The target was an Hsp20/alpha crystallin family protein.

Target sequence: MDMSREPEKQPRWWVPHTDVFVTDAGMTILVELAGTRKEDLEVTVEGGRLRIQGDRPHPYPGNHAGTTHLVREIEFGNFETVLEVPQGYEIKKAKASYAAGFFRIEVPKQL

Starting minibinder sequence: NPANRRRRLIVTATKDGVSEPSTLVFLQAELREALAEMFQKFARLAMEPGVTAELTYEDADAQ

Backbone model:
Amino acid sequence: MDMSREPEKQPRWWVPHTDVFVTDAGMTILVELAGTRKEDLEVTVEGGRLRIQGDRPHPYPGNHAGTTHLVREIEFGNFETVLEVPQGYEIKKAKASYAAGFFRIEVPKQL
Amino acid sequence: NPANRRRRLIVTATKDGVSEPSTLVFLQAELREALAEMFQKFARLAMEPGVTAELTYEDADAQ
Repeated sequence: MDMSREPEKQPRWWVPHTDVFVTDAGMTILVELAGTRKEDLEVTVEGGRLRIQGDRPHPYPGNHAGTTHLVREIEFGNFETVLEVPQGYEIKKAKASYAAGFFRIEVPKQL
Repeated sequence: NPANRRRRLIVTATKDGVSEPSTLVFLQAELREALAEMFQKFARLAMEPGVTAELTYEDADAQ
């Protein structure tokens, strides 16, 4: 409940829905990013943090004059999320794929 | 000494059983910058339809 204290770095960017879970095999990060293109995605790693950011374009860009939204819930435009990769997982040996609108990163346990 | 060890990060994109590796060789002291660059490439390749991207890390001076 600290949002009203003006966290100056809270982005106007939307935050994609994300699950992070662990199993005996490792850690899985699952991010809902349907409609995002590779050229609009940036993922950086710094000091155990994984920053996923980008721009999800609206599917009807440009010449949609006369549009009235009766329901408008889907987030588009700039997004960002920052995730911690805890000790014991080897980010340098990750696997990733994108399917059905989900961006998935698998990070194995350190040996 | 360890800071001058040569390391290798490899991004492999696999689609329909065909793998395409892309390799960066760097000094251990440069690991942070190398990982940032290669992880970005890895993530973008994973966004391609039908692609699984894999990042690997190994000693470039292995004997």

All structures and binding effects described here were predicted by computation, and none was measured.

## Mutant 1: L31I

L31, on the binder's helix, rested against target K92. With L31I, predicted binding was poorer, and the starting design remained the parent sequence. Isoleucine only grazed K92, perhaps because it branches closer to the backbone than leucine does.

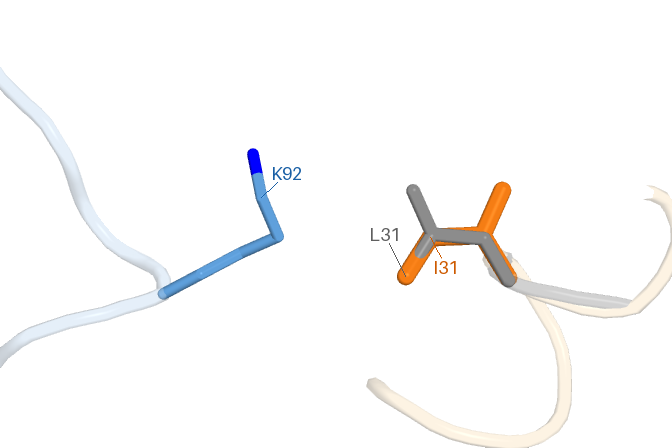
L31I beside target K92, with the old side chain gray, the new one orange and target residues blue. Only one of the repeated predictions is pictured each time, with dashes for its possible hydrogen bonds; some don't hold up in repeat predictions, and the text doesn't count them.

## Mutant 2: R44D

Binder R44 hydrogen-bonded from the helix to the backbone of target K38 and L41. In the R44D mutant, the modelled interaction was greatly weakened. Aspartate hardly reached either residue, and binder R32 lost its salt bridge to target E46. A short acid probably could not replace a long hydrogen-bond donor.

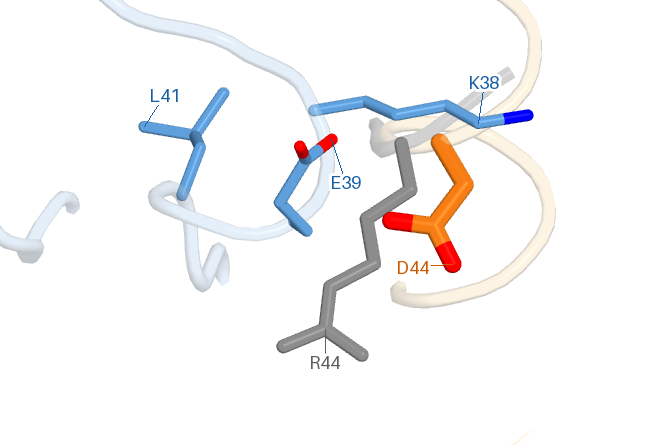
R44D with target K38, E39 and L41.

## Mutant 3: Q40L

Q40, in the binder's helix, hydrogen-bonded to the backbone of target L41 and V43 and lay against E42. The computed verdict on Q40L was a severely impaired binder. It could not be placed reliably on the target, plausibly because leucine's side chain forms no hydrogen bonds.

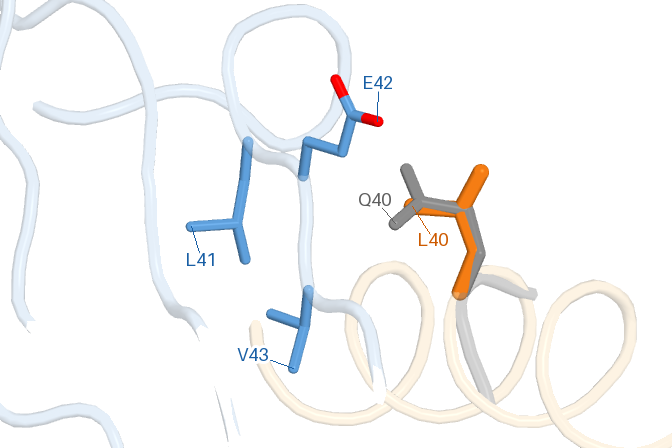
Q40L overlaid on the parent's pose, with target L41, E42 and V43.

## Mutant 4: E48W

The binder's loop residue E48 leaned on target K38 and formed a salt bridge with it. The complex bearing E48W was predicted to be much looser than the parent's. Its geometry was uncertain, but bulky, neutral tryptophan presumably sacrificed a useful charge pair.

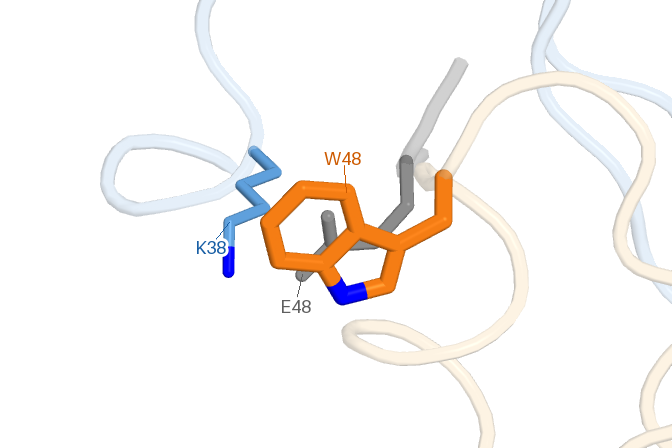
E48W with target K38.

## Mutant 5: F42Y

F42, on the binder's helix, covered target A94, K95 and A96. F42Y yielded a binder expected to grip far less firmly. No dependable bound arrangement emerged. The added hydroxyl may have lacked room or a polar partner.

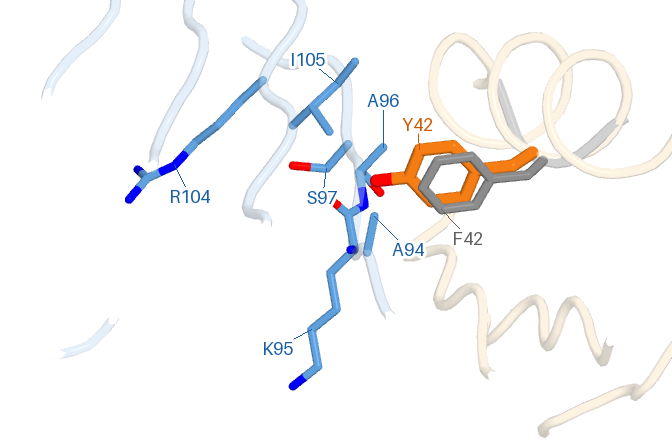
F42Y overlaid on the parent's pose, with target A94, K95, A96, S97, R104 and I105.

## Mutant 6: T52V

T52, on the binder's third strand, only brushed target A96 and S97. With T52V, predicted binding was better, and the substitution entered the parent sequence. Valine touched those residues just as lightly, so the contacts did not explain the gain. Its preference for strands may have helped.

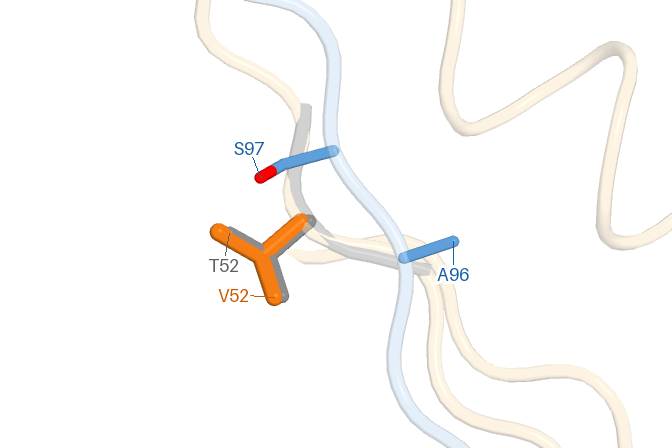
T52V with target A96 and S97.

## Mutant 7: L55V

On the same binder strand, L55 contacted target K92 and shared a backbone hydrogen bond with A94. In the L55V mutant, the computed interaction was weakened. Both contacts survived, but binder L31 and F39 parted from target K92 and L50, respectively, and binder Q40 lost its bond to target V43. The smaller side chain may have let the helix shift.

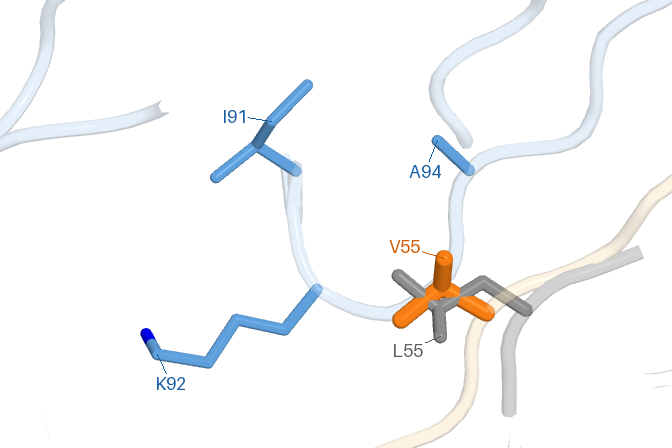
L55V with target I91, K92 and A94.

## Mutant 8: A46V

Near the end of the binder's helix, A46 sat against target A96 and S97, its backbone hydrogen-bonded to that of Y98. The A46V complex was predicted to be much looser than the parent's. Its structure remained unsettled. Valine was probably too bulky where the backbones came so close.

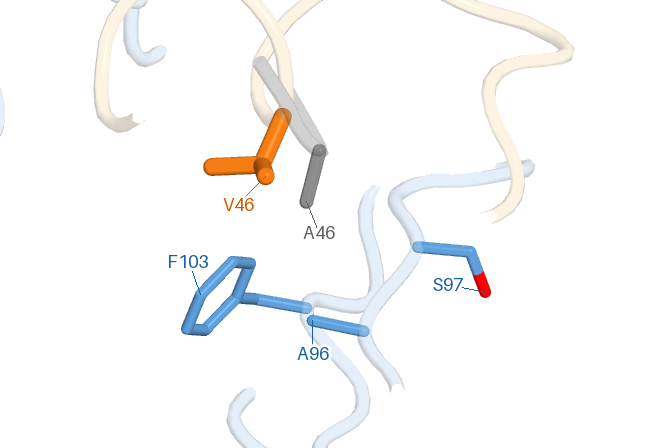
A46V overlaid on the parent's pose, with target A96, S97 and F103.

## Mutant 9: L9A/F39W/E48M/L55H

Binder L9 skimmed target K92, while F39, on the binder's helix, occupied a hydrophobic patch of target V43, V45, L50 and I91. Binder E48 paired with target K38, and binder L55 met target K92 and A94. L9A/F39W/E48M/L55H yielded a far weaker predicted grip, with no trustworthy placement. Crowding or the missing salt bridge could have contributed, but no substitution could be singled out.

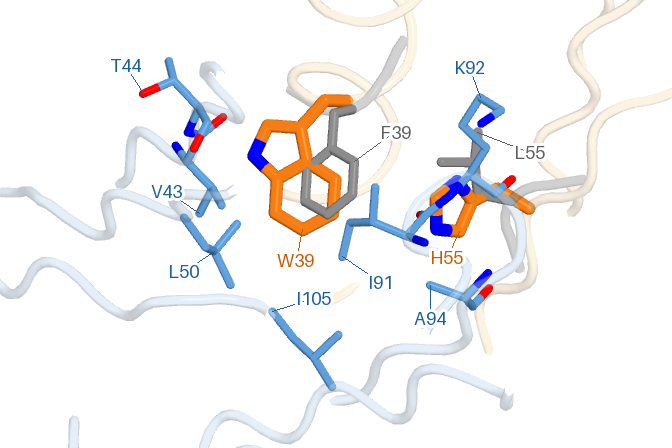
F39W and L55H overlaid on the parent's pose, with target V43, T44, L50, I91, K92, A94 and I105.

## Mutant 10: F42L

Binder F42 still lay across target A94, K95 and A96. With F42L, binding was predicted to improve, and the substitution was carried forward. Leucine kept only A94 and A96, while binder F39 gained target A94 and I105. Together with the tyrosine result, this suggested that a smaller nonpolar residue let the helix settle better.

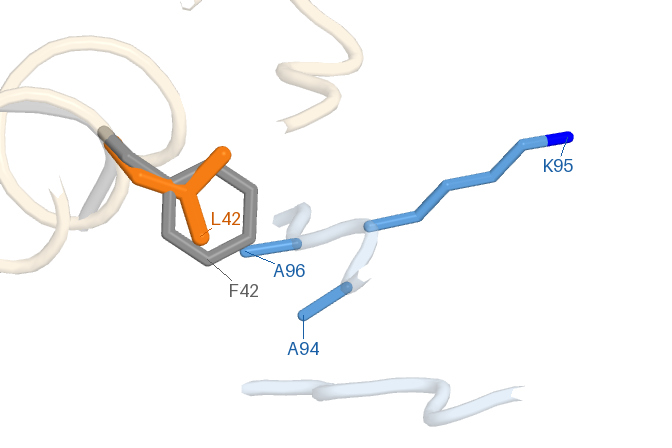
F42L with target A94, K95 and A96.

## Mutant 11: R32H

R32, early in the binder's helix, by now had no lasting target contact. In the R32H mutant, the modelled interaction was roughly preserved, and the parent sequence was retained. Histidine found no stable partner either, suggesting that the position contributed little.

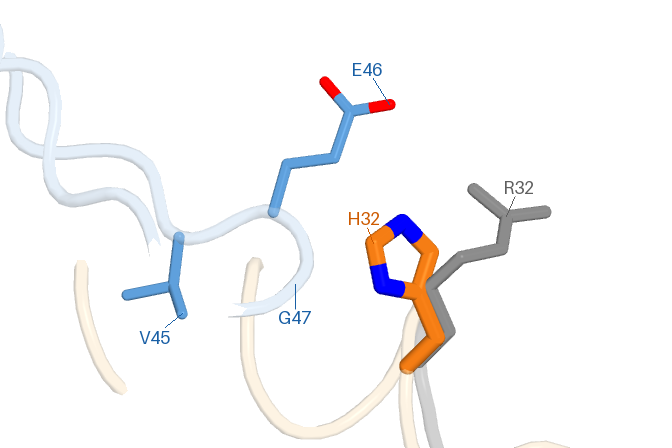
R32H with target V45, E46 and G47.

## Mutant 12: L9M

L9, on the binder's first strand, scarcely reached target K92. The computed verdict on L9M was an impaired binder. Methionine actually made fuller contact with K92, so the contacts left this loss unexplained.

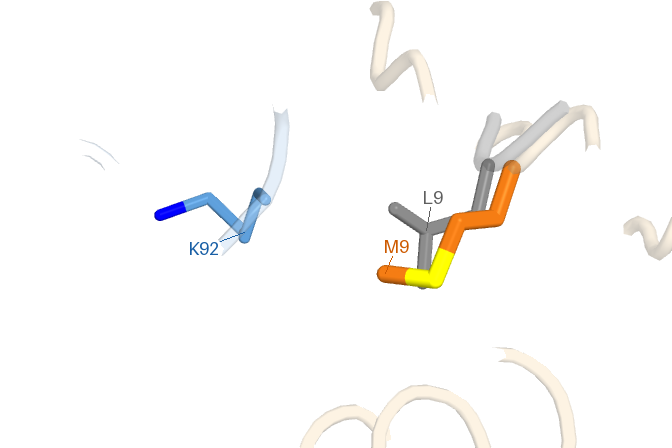
L9M with target K92.

## Mutant 13: L35G

The binder's helix residue L35 nestled against target V45 and K92. For L35G, the prediction was an impaired binder. Glycine held neither contact, and probably cost both nonpolar packing and helix stability.

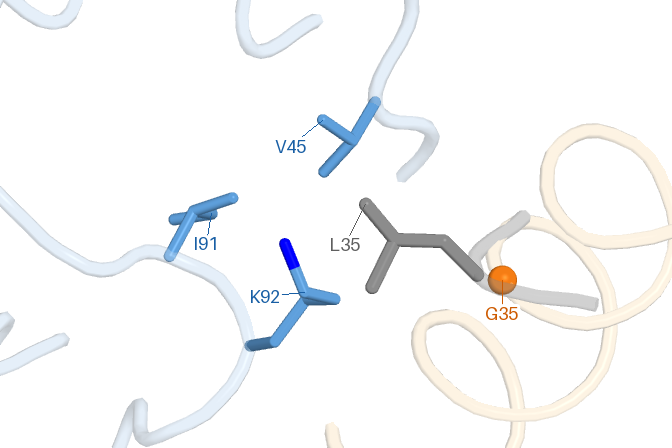
L35G with target V45, I91 and K92.

## Mutant 14: L55Y

Binder L55 adjoined target K92 and paired with the backbone of A94. The complex bearing L55Y was expected to be far looser than the parent's. No reliable binding mode was found. Tyrosine may have been too large for a space that valine underfilled.

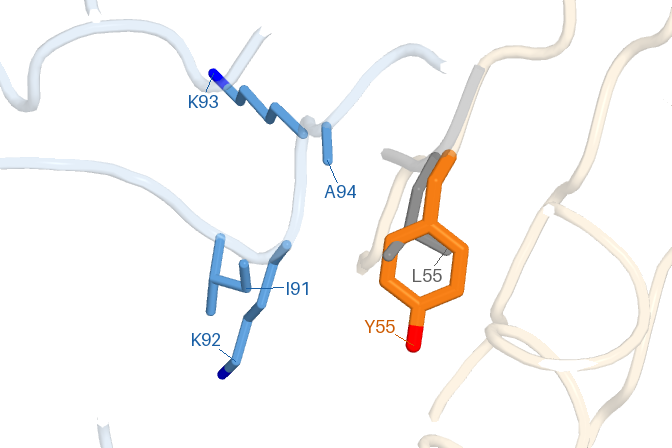
L55Y with target I91, K92, K93 and A94.

## Mutant 15: L35Q/F39L/A53H/E54D

Binder L35 touched target V45 and K92, and binder F39 filled the hydrophobic patch. On the binder's third strand, A53 paired with the backbone of target A96, and E54 lay against target K95. L35Q/F39L/A53H/E54D yielded a binder predicted to hold much less firmly. Its position was unresolved. Packing or strand pairing may have suffered, but the four effects could not be separated.

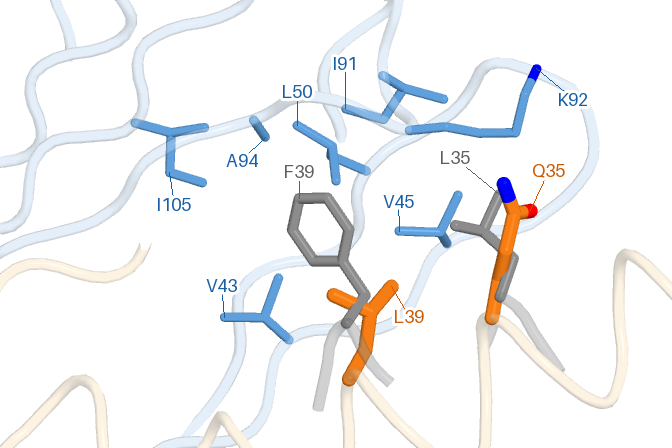
F39L and L35Q overlaid on the parent's pose, with target V43, V45, L50, I91, K92, A94 and I105.

## Mutant 16: A29G

A29, in a binder loop, had no persistent target contact. With A29G, predicted binding was comparable, and the parent sequence stayed unchanged. Glycine also stood clear of the target, which likely explained the tolerance.

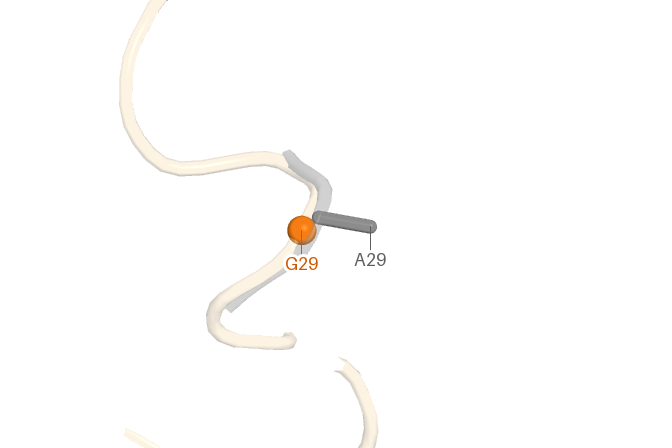
A29G, with no target residue near enough to draw.

## Mutant 17: R7M/S22T/R32E/F39M

The binder's strand residues R7 and S22, like its R32, lacked stable target contacts. Binder F39 touched target V43, V45, L50, I91, A94 and I105. In the R7M/S22T/R32E/F39M mutant, the computed interaction was strengthened, making this the parent sequence.

Binder M39 kept the patch but lost target A94 and I105, and binder E32 sat near the like-charged target E46. Binder V52 and L55 gained contacts with target K95 and K93, respectively. Flexible methionine may have let that strand draw closer, although no substitution was tested alone.

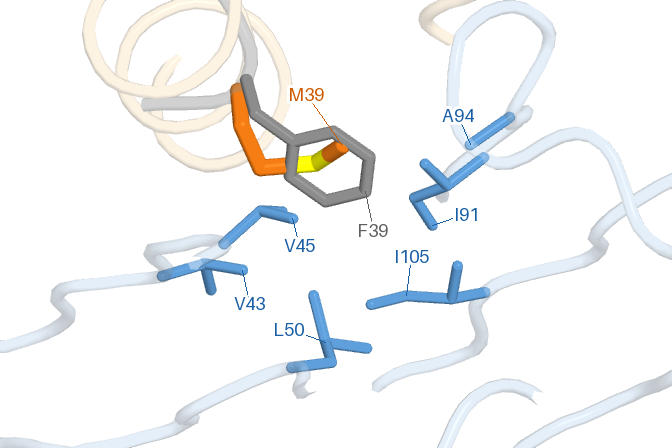
F39M with target V43, V45, L50, I91, A94 and I105.

## Mutant 18: L35A

Binder L35 still spanned target V45 and K92. The L35A complex was predicted to be far looser than the parent's. Alanine kept K92 but lost V45, and binder L55 lost target K93. As with glycine, the residue was probably too short, though the two were tested in different parent sequences.

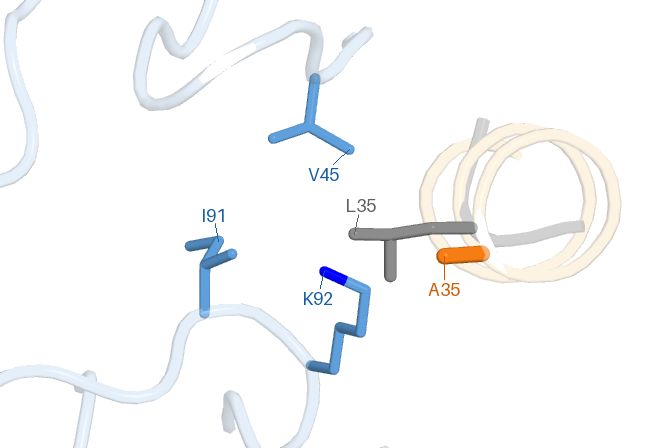
L35A with target V45, I91 and K92.

## What the predictions favored

The best design was mutant 17, which carried R7M/S22T/R32E/F39M/F42L/T52V and was predicted to bind far better than the starting design.

Final sequence: NPANRRMRLIVTATKDGVSEPTTLVFLQAELEEALAEMMQKLARLAMEPGVVAELTYEDADAQ

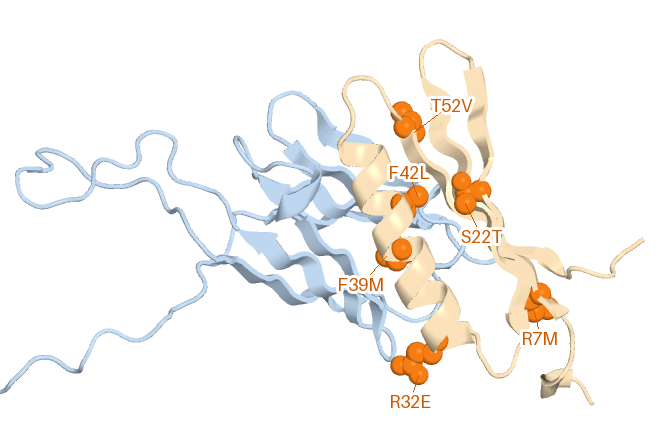
The final complex, with the target pale blue, the binder pale orange and side chains that differ from the start as orange spheres.

The predictions favored a binder helix with well-fitted nonpolar side chains: leucines at 31 and 35 against target K92, the latter also reaching V45, methionine or phenylalanine at 39 in the hydrophobic patch, leucine at 42 and a small alanine at 46. Binder A43 met target V43, and binder M47 lay among target T36, R37, K38, L41, Y98 and F103, but neither position was varied.

The favored polar residues were binder Q40 and R44, which hydrogen-bonded to the target backbone, and E48, which paired with target K38. The binder's third strand bonded through the backbones of A53 and L55 to target A96 and A94, and did best with valine at 52 and leucine at 55.

Binder positions 29 and 32 tolerated the changes tried. The predictions argued against removing the polar anchors, shortening L35, placing beta-branched residues at 31 or 55, and adding bulk at 42, 46 or 55.